# Substitutions in a minibinder against MsrB

The surface this binder covers on the peptide methionine sulfoxide reductase MsrB runs from a hydrophobic helix near the N-terminus to a patch of loops and strands bearing aromatic, aliphatic and charged side chains. The binder is a helical protein of 79 residues.

Target sequence: MINRRYFILGGGALSVAYAVGLLPALFSRSAMAESFAVNYTAEQWRQRLSASQYAVLREEGTEPPYSSPLNDEHRDGQFSCAGCQQALFSSHTKFDSHTGWPSFWQPLEQAVATRKDRTLGMVREEVHCSRCGGHLGHVFDDGPQPTGLRYCMNGIAMLFTPSSA

Starting binder: DARRIRRQMRQLERIAKRAERVFRRLGGLSDSPLGRAARALIFAIYSVMPEPNQDLSGPVEIAEEIVEELEAALEELQQ

Predicted complex (target, then binder):
């Protein structure tokens, strides 16, 4: 009775991690070979970030749809990384994608980097902050002109600063 | 078509709620392997939901299998 439950729980976690694509991220040493200007330990990140921010930025989580007030943010301003405060997007590239996540058709120059990942059998392009490596979301090719791109970002991973603040 | 994809997204949302219930029911065991697996499934489901115009039957099938394992493991732990 006792060892089977422990064994099942341990084995189930690894199987789930593989099935949801966490194993490729855990073994993506070439992508993790990227050099970031901001490097903290996991403990330091936990002290700097809320639990929800940490789950997304450092553990590649995705917030529920429609959960961020940034979905309805329409003022002129700038979206920056909640982890390291690097500017990521201008409000001028923000659009309503009707997905429930803040969406942009172009990042600020050199603000983000990408890598391929696999989640539930789907290959996508993961997007992370170029300064601290924090996970932001994914980019798709079904966006509006001029780029045709949709940067689908977790609002909890960003901070908004209005231009007239 | 759009009707099929909306149905698949509702299926994924229901699976995510089942995984959230597993996570909630663990309480102090949320950092256990089962808790981390439930959280990982929740995140994976939400990460694929922004995929417009794509068939989600594969993700639904995979997510359903995983959440059934999580529920079975929770039941075993609480007996």
């Amino acid at each position: 009775m006792i060892n089977r439950r422990y064994f099942i729980l341990g084995g189930g976690a690894l199987s789930v991690a593989y099935a949801v694509g966490l194993l490729p991220a855990l073994f993506s040493r070439s992508a993790m070979a990227e050099s970031f200007a901001v490097n903290y330990t996991a403990e330091q990140w936990r002290q700097r970030l809320s639990a929800s921010q940490y789950a997304v930025l450092r553990e590649e989580g995705t917030e529920p749809p429609y959960s961020s007030p940034l979905n309805d943010e329409h003022r002129d301003g700038q979206f920056s990384c909640a982890g390291c405060q690097q500017a990521l997007f201008s409000s001028h590239t923000k659009f309503d994608s009707h997905t429930g996540w803040p969406s942009f058709w172009q990042p600020l120059e050199q603000a983000v980097a990408t890598r391929k990942d696999r989640t539930l059998g789907m290959v996508r392009e993961e997007v992370h902050c170029s300064r601290c490596g924090g996970h932001l979301g994914h980019v798709f090719d079904d966006g509006p002109q001029p780029t045709g791109l949709r940067y689908c970002m977790n609002g909890i991973a960003m901070l908004f600063t209005p231009s007239s603040a | 078509d759009a009707r099929r994809i909306r149905r698949q997204m509702r299926q994924l949302e229901r699976i995510a709620k089942r995984a959230e219930r597993v996570f909630r029911r663990l309480g102090g065991l949320s950092d256990s392997p089962l808790g981390r697996a439930a959280r990982a499934l929740i995140f994976a489901i939400y990460s694929v939901m922004p995929e417009p115009n794509q068939d989600l039957s594969g993700p639904v099938e995979i997510a359903e299998e995983i959440v059934e394992e999580l529920e079975a493991a929770l039941e075993e732990l609480q007996q």

All structures and outcomes here are computed, not measured. Each trial modifies the current lead, initially the starting binder, and is compared with it.

## Trial 1

Phenylalanine goes in place of Pro33, which rests against target Gly10 from the binder's second helix. This leaves the predicted hold on the target looser. Phe33 reaches target Ile8 and Ala13, but binder contacts with target Val16, Thr119 and Asp142 disappear while others form with Val20. The bulky ring may shift how the helix sits.

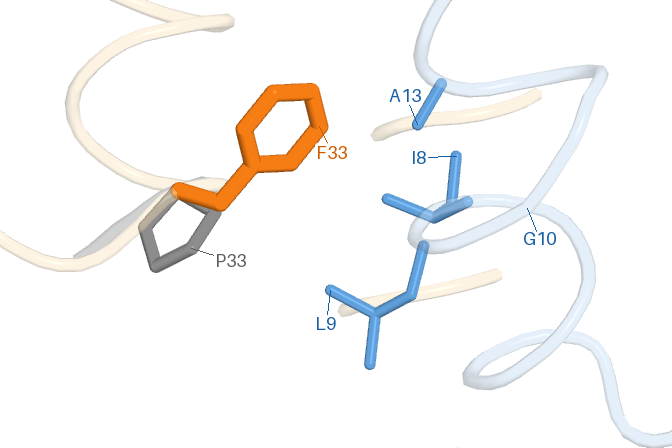
Phenylalanine (orange) in place of Pro33 (gray), with target Ile8, Leu9, Gly10 and Ala13 in blue. Throughout, dashed lines are the polar contacts of just the one model drawn; the description keeps to bonds found in a majority of the models.

## Trial 2

Consider valine in place of Phe43, a second-helix residue lying against target Ala55 and Gly61. Predicted binding worsens, and the variant cannot be placed reliably. A short, branched side chain probably covers these small residues less well than a flat ring.

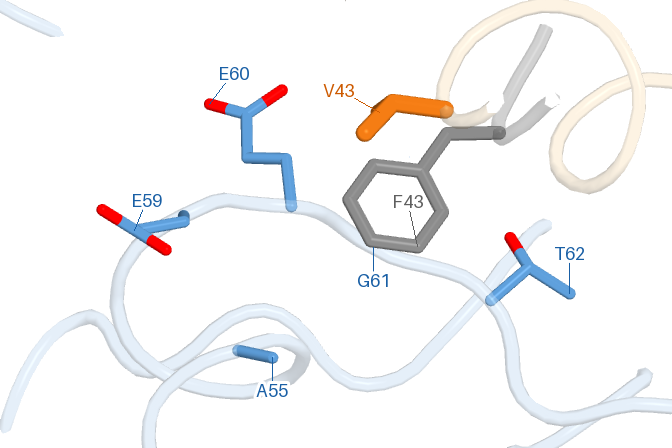
Valine in place of Phe43, with target Ala55 and Glu59 through Thr62.

## Trial 3

This trial evaluates alanine in place of both Ser47 and Glu76. Ser47, in the second helix, touches target Thr62 and hydrogen-bonds to Arg124 through side chain and backbone; Glu76, in the third, only grazes target Arg4 and Arg5. The variant is predicted to bind more weakly. Ala47 keeps just the backbone bond, Ala76 makes no lasting contact, and binder Pro52 leaves target Arg150. This trial alone cannot apportion the loss.

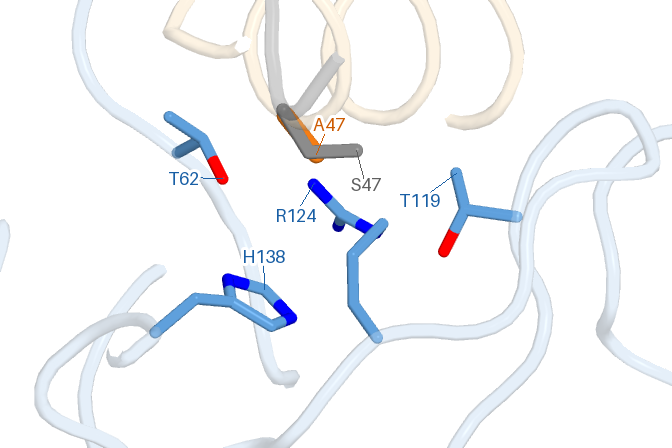
Alanine in place of Ser47, with target Thr62, Thr119, Arg124 and His138.

## Trial 4

Alanine now goes in place of Ser47 alone, at the contact with target Thr62 and Arg124. Modelled engagement of the target wanes. Again only the backbone bond survives, so this substitution suffices for a loss, likely because alanine has no hydroxyl to offer the arginine.

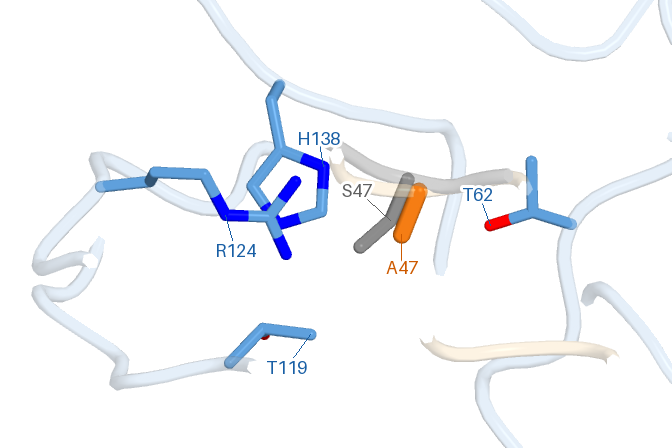
Alanine in place of Ser47, beside target Thr62, Thr119, Arg124 and His138.

## Trial 5

Phenylalanine goes in place of Ser47, the small polar partner of target Thr62 and Arg124. This probably leaves the binder holding far less tightly, and no dependable arrangement emerges. The ring lacks the hydroxyl and is likely too large for the space.

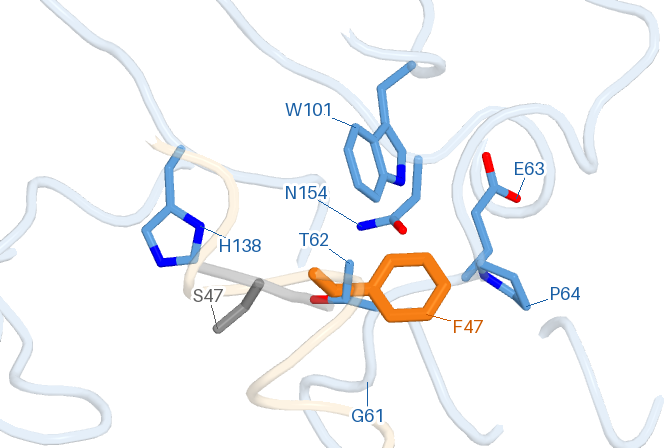
Phenylalanine in place of Ser47, overlaid on the earlier design's pose, with target Gly61 through Pro64, Trp101, His138 and Asn154.

## Trial 6

Asparagine goes in place of Phe43, the ring over target Ala55 and Gly61. Next to the current lead, this variant is predicted to bind far worse, and its position is uncertain. As with valine, losing the ring's broad face may be the cause, here compounded by a polar amide.

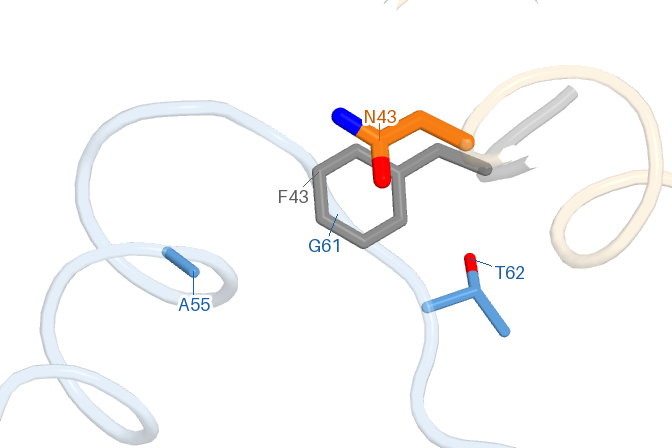
Asparagine in place of Phe43, with target Ala55, Gly61 and Thr62.

## Trial 7

Arginine goes in place of Tyr46, which leans from the second helix onto target Thr62, Pro64 and Pro65. The predicted hold becomes far looser, with no trustworthy placement. Aromatic rings stack well on prolines, and a flexible, charged chain is presumably a poor stand-in.

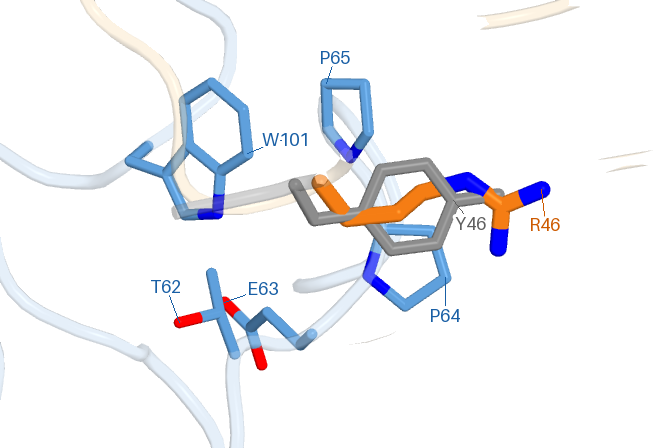
Arginine in place of Tyr46, overlaid on the earlier design's pose, with target Thr62 through Pro65 and Trp101.

## Trial 8

Consider leucine in place of Ile45 together with serine in place of Val48, both in the second helix. Ile45 only brushes target Leu120, whereas Val48 nestles against Thr119, Leu120 and Met122. Predicted binding worsens greatly, and the complex is unresolved. Putting a hydroxyl against this greasy patch is a plausible cause, but neither substitution is tested alone.

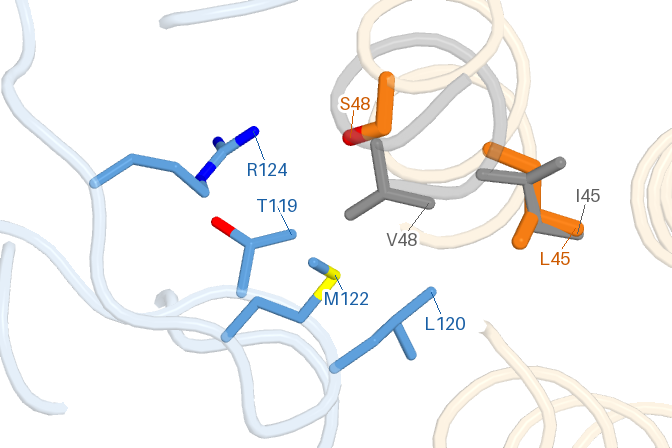
Serine in place of Val48 and leucine in place of Ile45, overlaid on the earlier design's pose, with target Thr119, Leu120, Met122 and Arg124.

## Trial 9

This trial evaluates leucine in place of Phe43 and valine in place of Pro50. Phe43 covers target Ala55 and Gly61; Pro50, ending the second helix, meets target Trp101, Phe140 and Cys152, and its backbone hydrogen-bonds to Arg150. Predicted binding is weaker, with no reliable geometry. Both substitutions are hydrophobic, so shape may be the problem at either position.

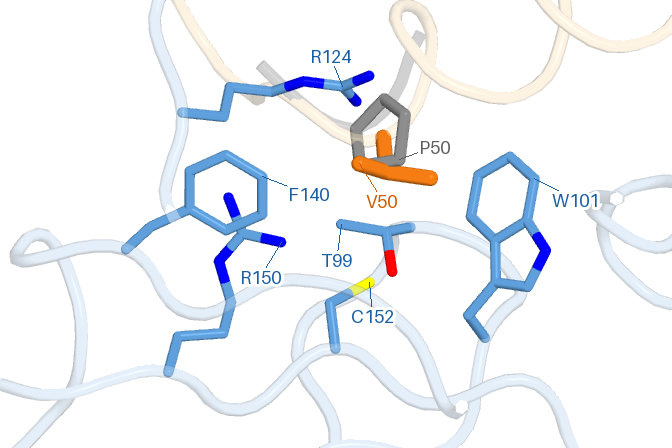
Valine in place of Pro50, with target Thr99, Trp101, Arg124, Phe140, Arg150 and Cys152.

## Trial 10

Histidine goes in place of Phe43, over target Ala55 and Gly61, and aspartate in place of Glu51, a loop residue touching target Met122 and Phe140. Modelled engagement intensifies, and this variant becomes the current lead.

His43 loses Ala55 but stays on Gly61 and hydrogen-bonds to the backbone of target Thr62. Asp51 keeps the glutamate's partners, while binder Met49 and Pro52 let go of target Trp101 and Arg150, respectively. A flat ring that also hydrogen-bonds may suit this exposed backbone, though the gain belongs to the pair.

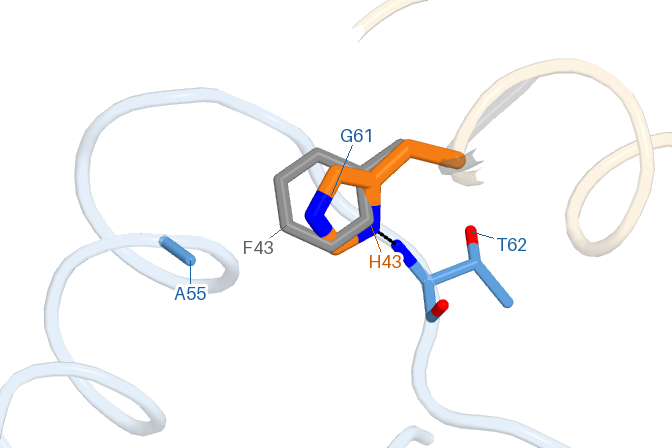
Histidine in place of Phe43, with target Ala55, Gly61 and Thr62.

## Trial 11

Glutamine goes in place of Asp51, which lies against target Met122 and Phe140. This probably leaves the binder holding less tightly. Gln51 keeps those partners and binder Ser47 touches target Thr62, but binder Pro50 slips off Phe140. The longer side chain may disturb its neighbour's seating.

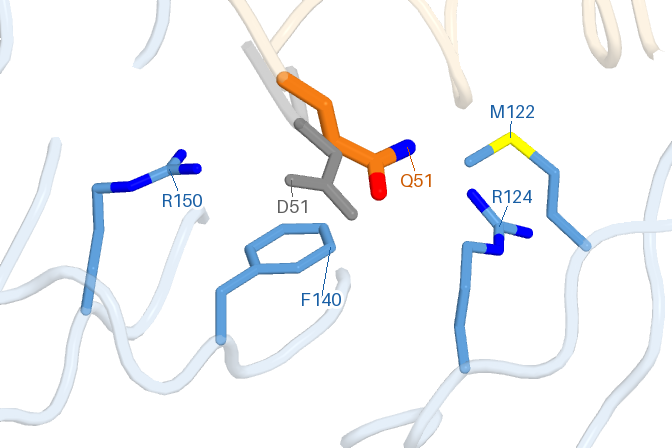
Glutamine in place of Asp51, with target Met122, Arg124, Phe140 and Arg150.

## Trial 12

Valine goes in place of Gly58, which skims target Leu120 from the start of the binder's third helix. Next to the current lead, this variant is predicted to bind far better, and it takes over as lead.

Val58 only grazes target Leu120 and Gly121; binder Ser47 gains contact with target Thr62, and binder Pro59 loses Leu120. These contacts do not explain so large a gain. Replacing a flexible glycine may steady the helix.

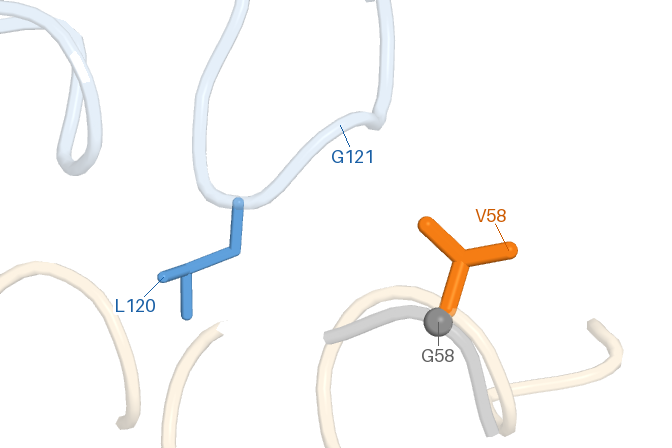
Valine in place of Gly58, with target Leu120 and Gly121.

## Trial 13

Leucine goes in place of Tyr46, the ring against target Thr62, Pro64 and Pro65. The predicted hold is far looser, and the binder finds no convincing position. Taken with the arginine result, this suggests that the prolines favor an aromatic face and that hydrophobicity alone is insufficient.

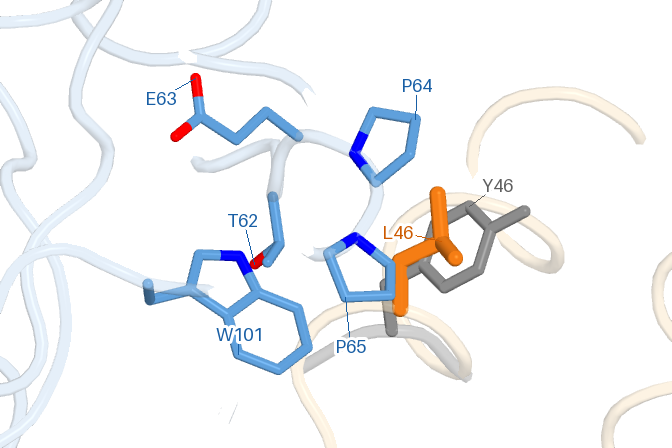
Leucine in place of Tyr46, overlaid on the earlier design's pose, with target Thr62 through Pro65 and Trp101.

## Trial 14

Consider glutamate in place of Asp51, which in the current lead sits near the similarly charged target Asp142. This return to the starting residue worsens predicted binding, even though Glu51 touches target Met122, Arg124 and Phe140 and forms a salt bridge with Arg124. The contacts do not account for the loss, but it suggests that aspartate contributed to the gain in trial 10.

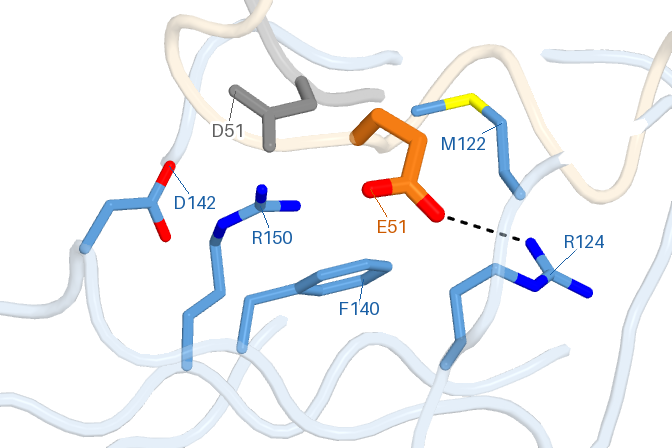
Glutamate in place of Asp51, with target Met122, Arg124, Phe140, Asp142 and Arg150.

## Trial 15

This trial evaluates threonine in place of Asp51, the loop residue near target Asp142. Predicted binding is weaker, although Thr51 rests on target Met122 and Phe140 and removes the pairing of like charges. Aspartate outperforms longer and neutral alternatives alike, perhaps because its short carboxylate helps shape the binder's loop.

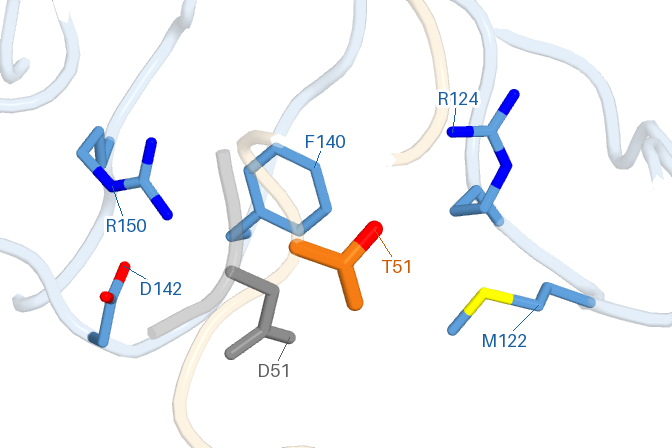
Threonine in place of Asp51, with target Met122, Arg124, Phe140, Asp142 and Arg150.

## Trial 16

Methionine goes in place of Pro50, which now touches target Trp101 and Cys152 and hydrogen-bonds through its backbone to Arg150. Modelled engagement intensifies, and this variant becomes the current lead.

Met50 keeps those interactions and adds target Thr62 and Phe140. Binder Tyr46 gains target Glu63 and binder Pro52 gains Thr99, while binder Ser47 loses Thr62. The long, flexible side chain probably fills this aromatic-lined pocket more completely.

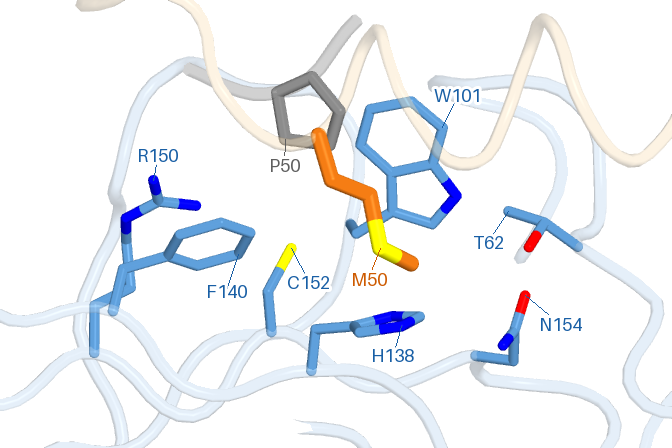
Methionine in place of Pro50, with target Thr62, Trp101, His138, Phe140, Arg150, Cys152 and Asn154.

## What this target wants from a binder

The best design carries His43, Met50, Asp51 and Val58. It is predicted to bind far better than the starting binder, with a confidently modelled interface.

Final binder: DARRIRRQMRQLERIAKRAERVFRRLGGLSDSPLGRAARALIHAIYSVMMDPNQDLSVPVEIAEEIVEELEAALEELQQ

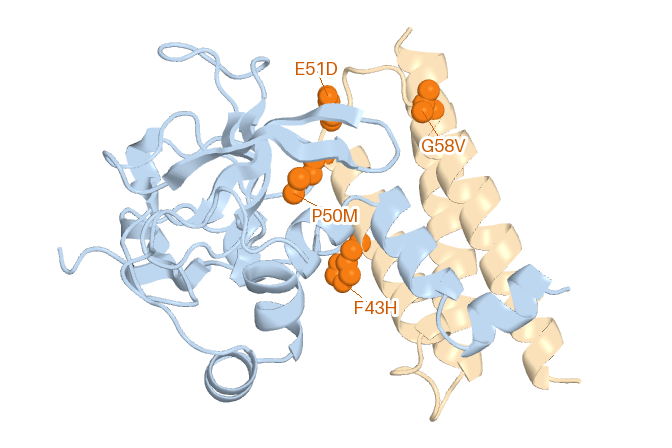
The final complex, with the target pale blue, the binder pale orange and side chains that differ from the start as orange spheres.

The predictions favor an interface carried by the binder's second helix. Position 43 suits a flat ring over target Gly61, with histidine also bonding to the Thr62 backbone. Position 46 suits tyrosine against target Pro64 and Pro65, and position 47 a small hydroxyl for target Arg124. Position 48 probably needs to stay hydrophobic against target Leu120 and Met122, while position 50 favors methionine among target Trp101, Phe140 and Cys152. Beyond this helix, aspartate is preferred at 51 and valine over glycine at 58, for reasons the contacts leave open.

The predictions disfavor phenylalanine at 33, non-aromatic residues at 43 and 46, and added bulk or loss of the hydroxyl at 47. At 51 they disfavor glutamine, threonine and even a salt-bridging glutamate, so an attractive new contact need not mean better predicted binding.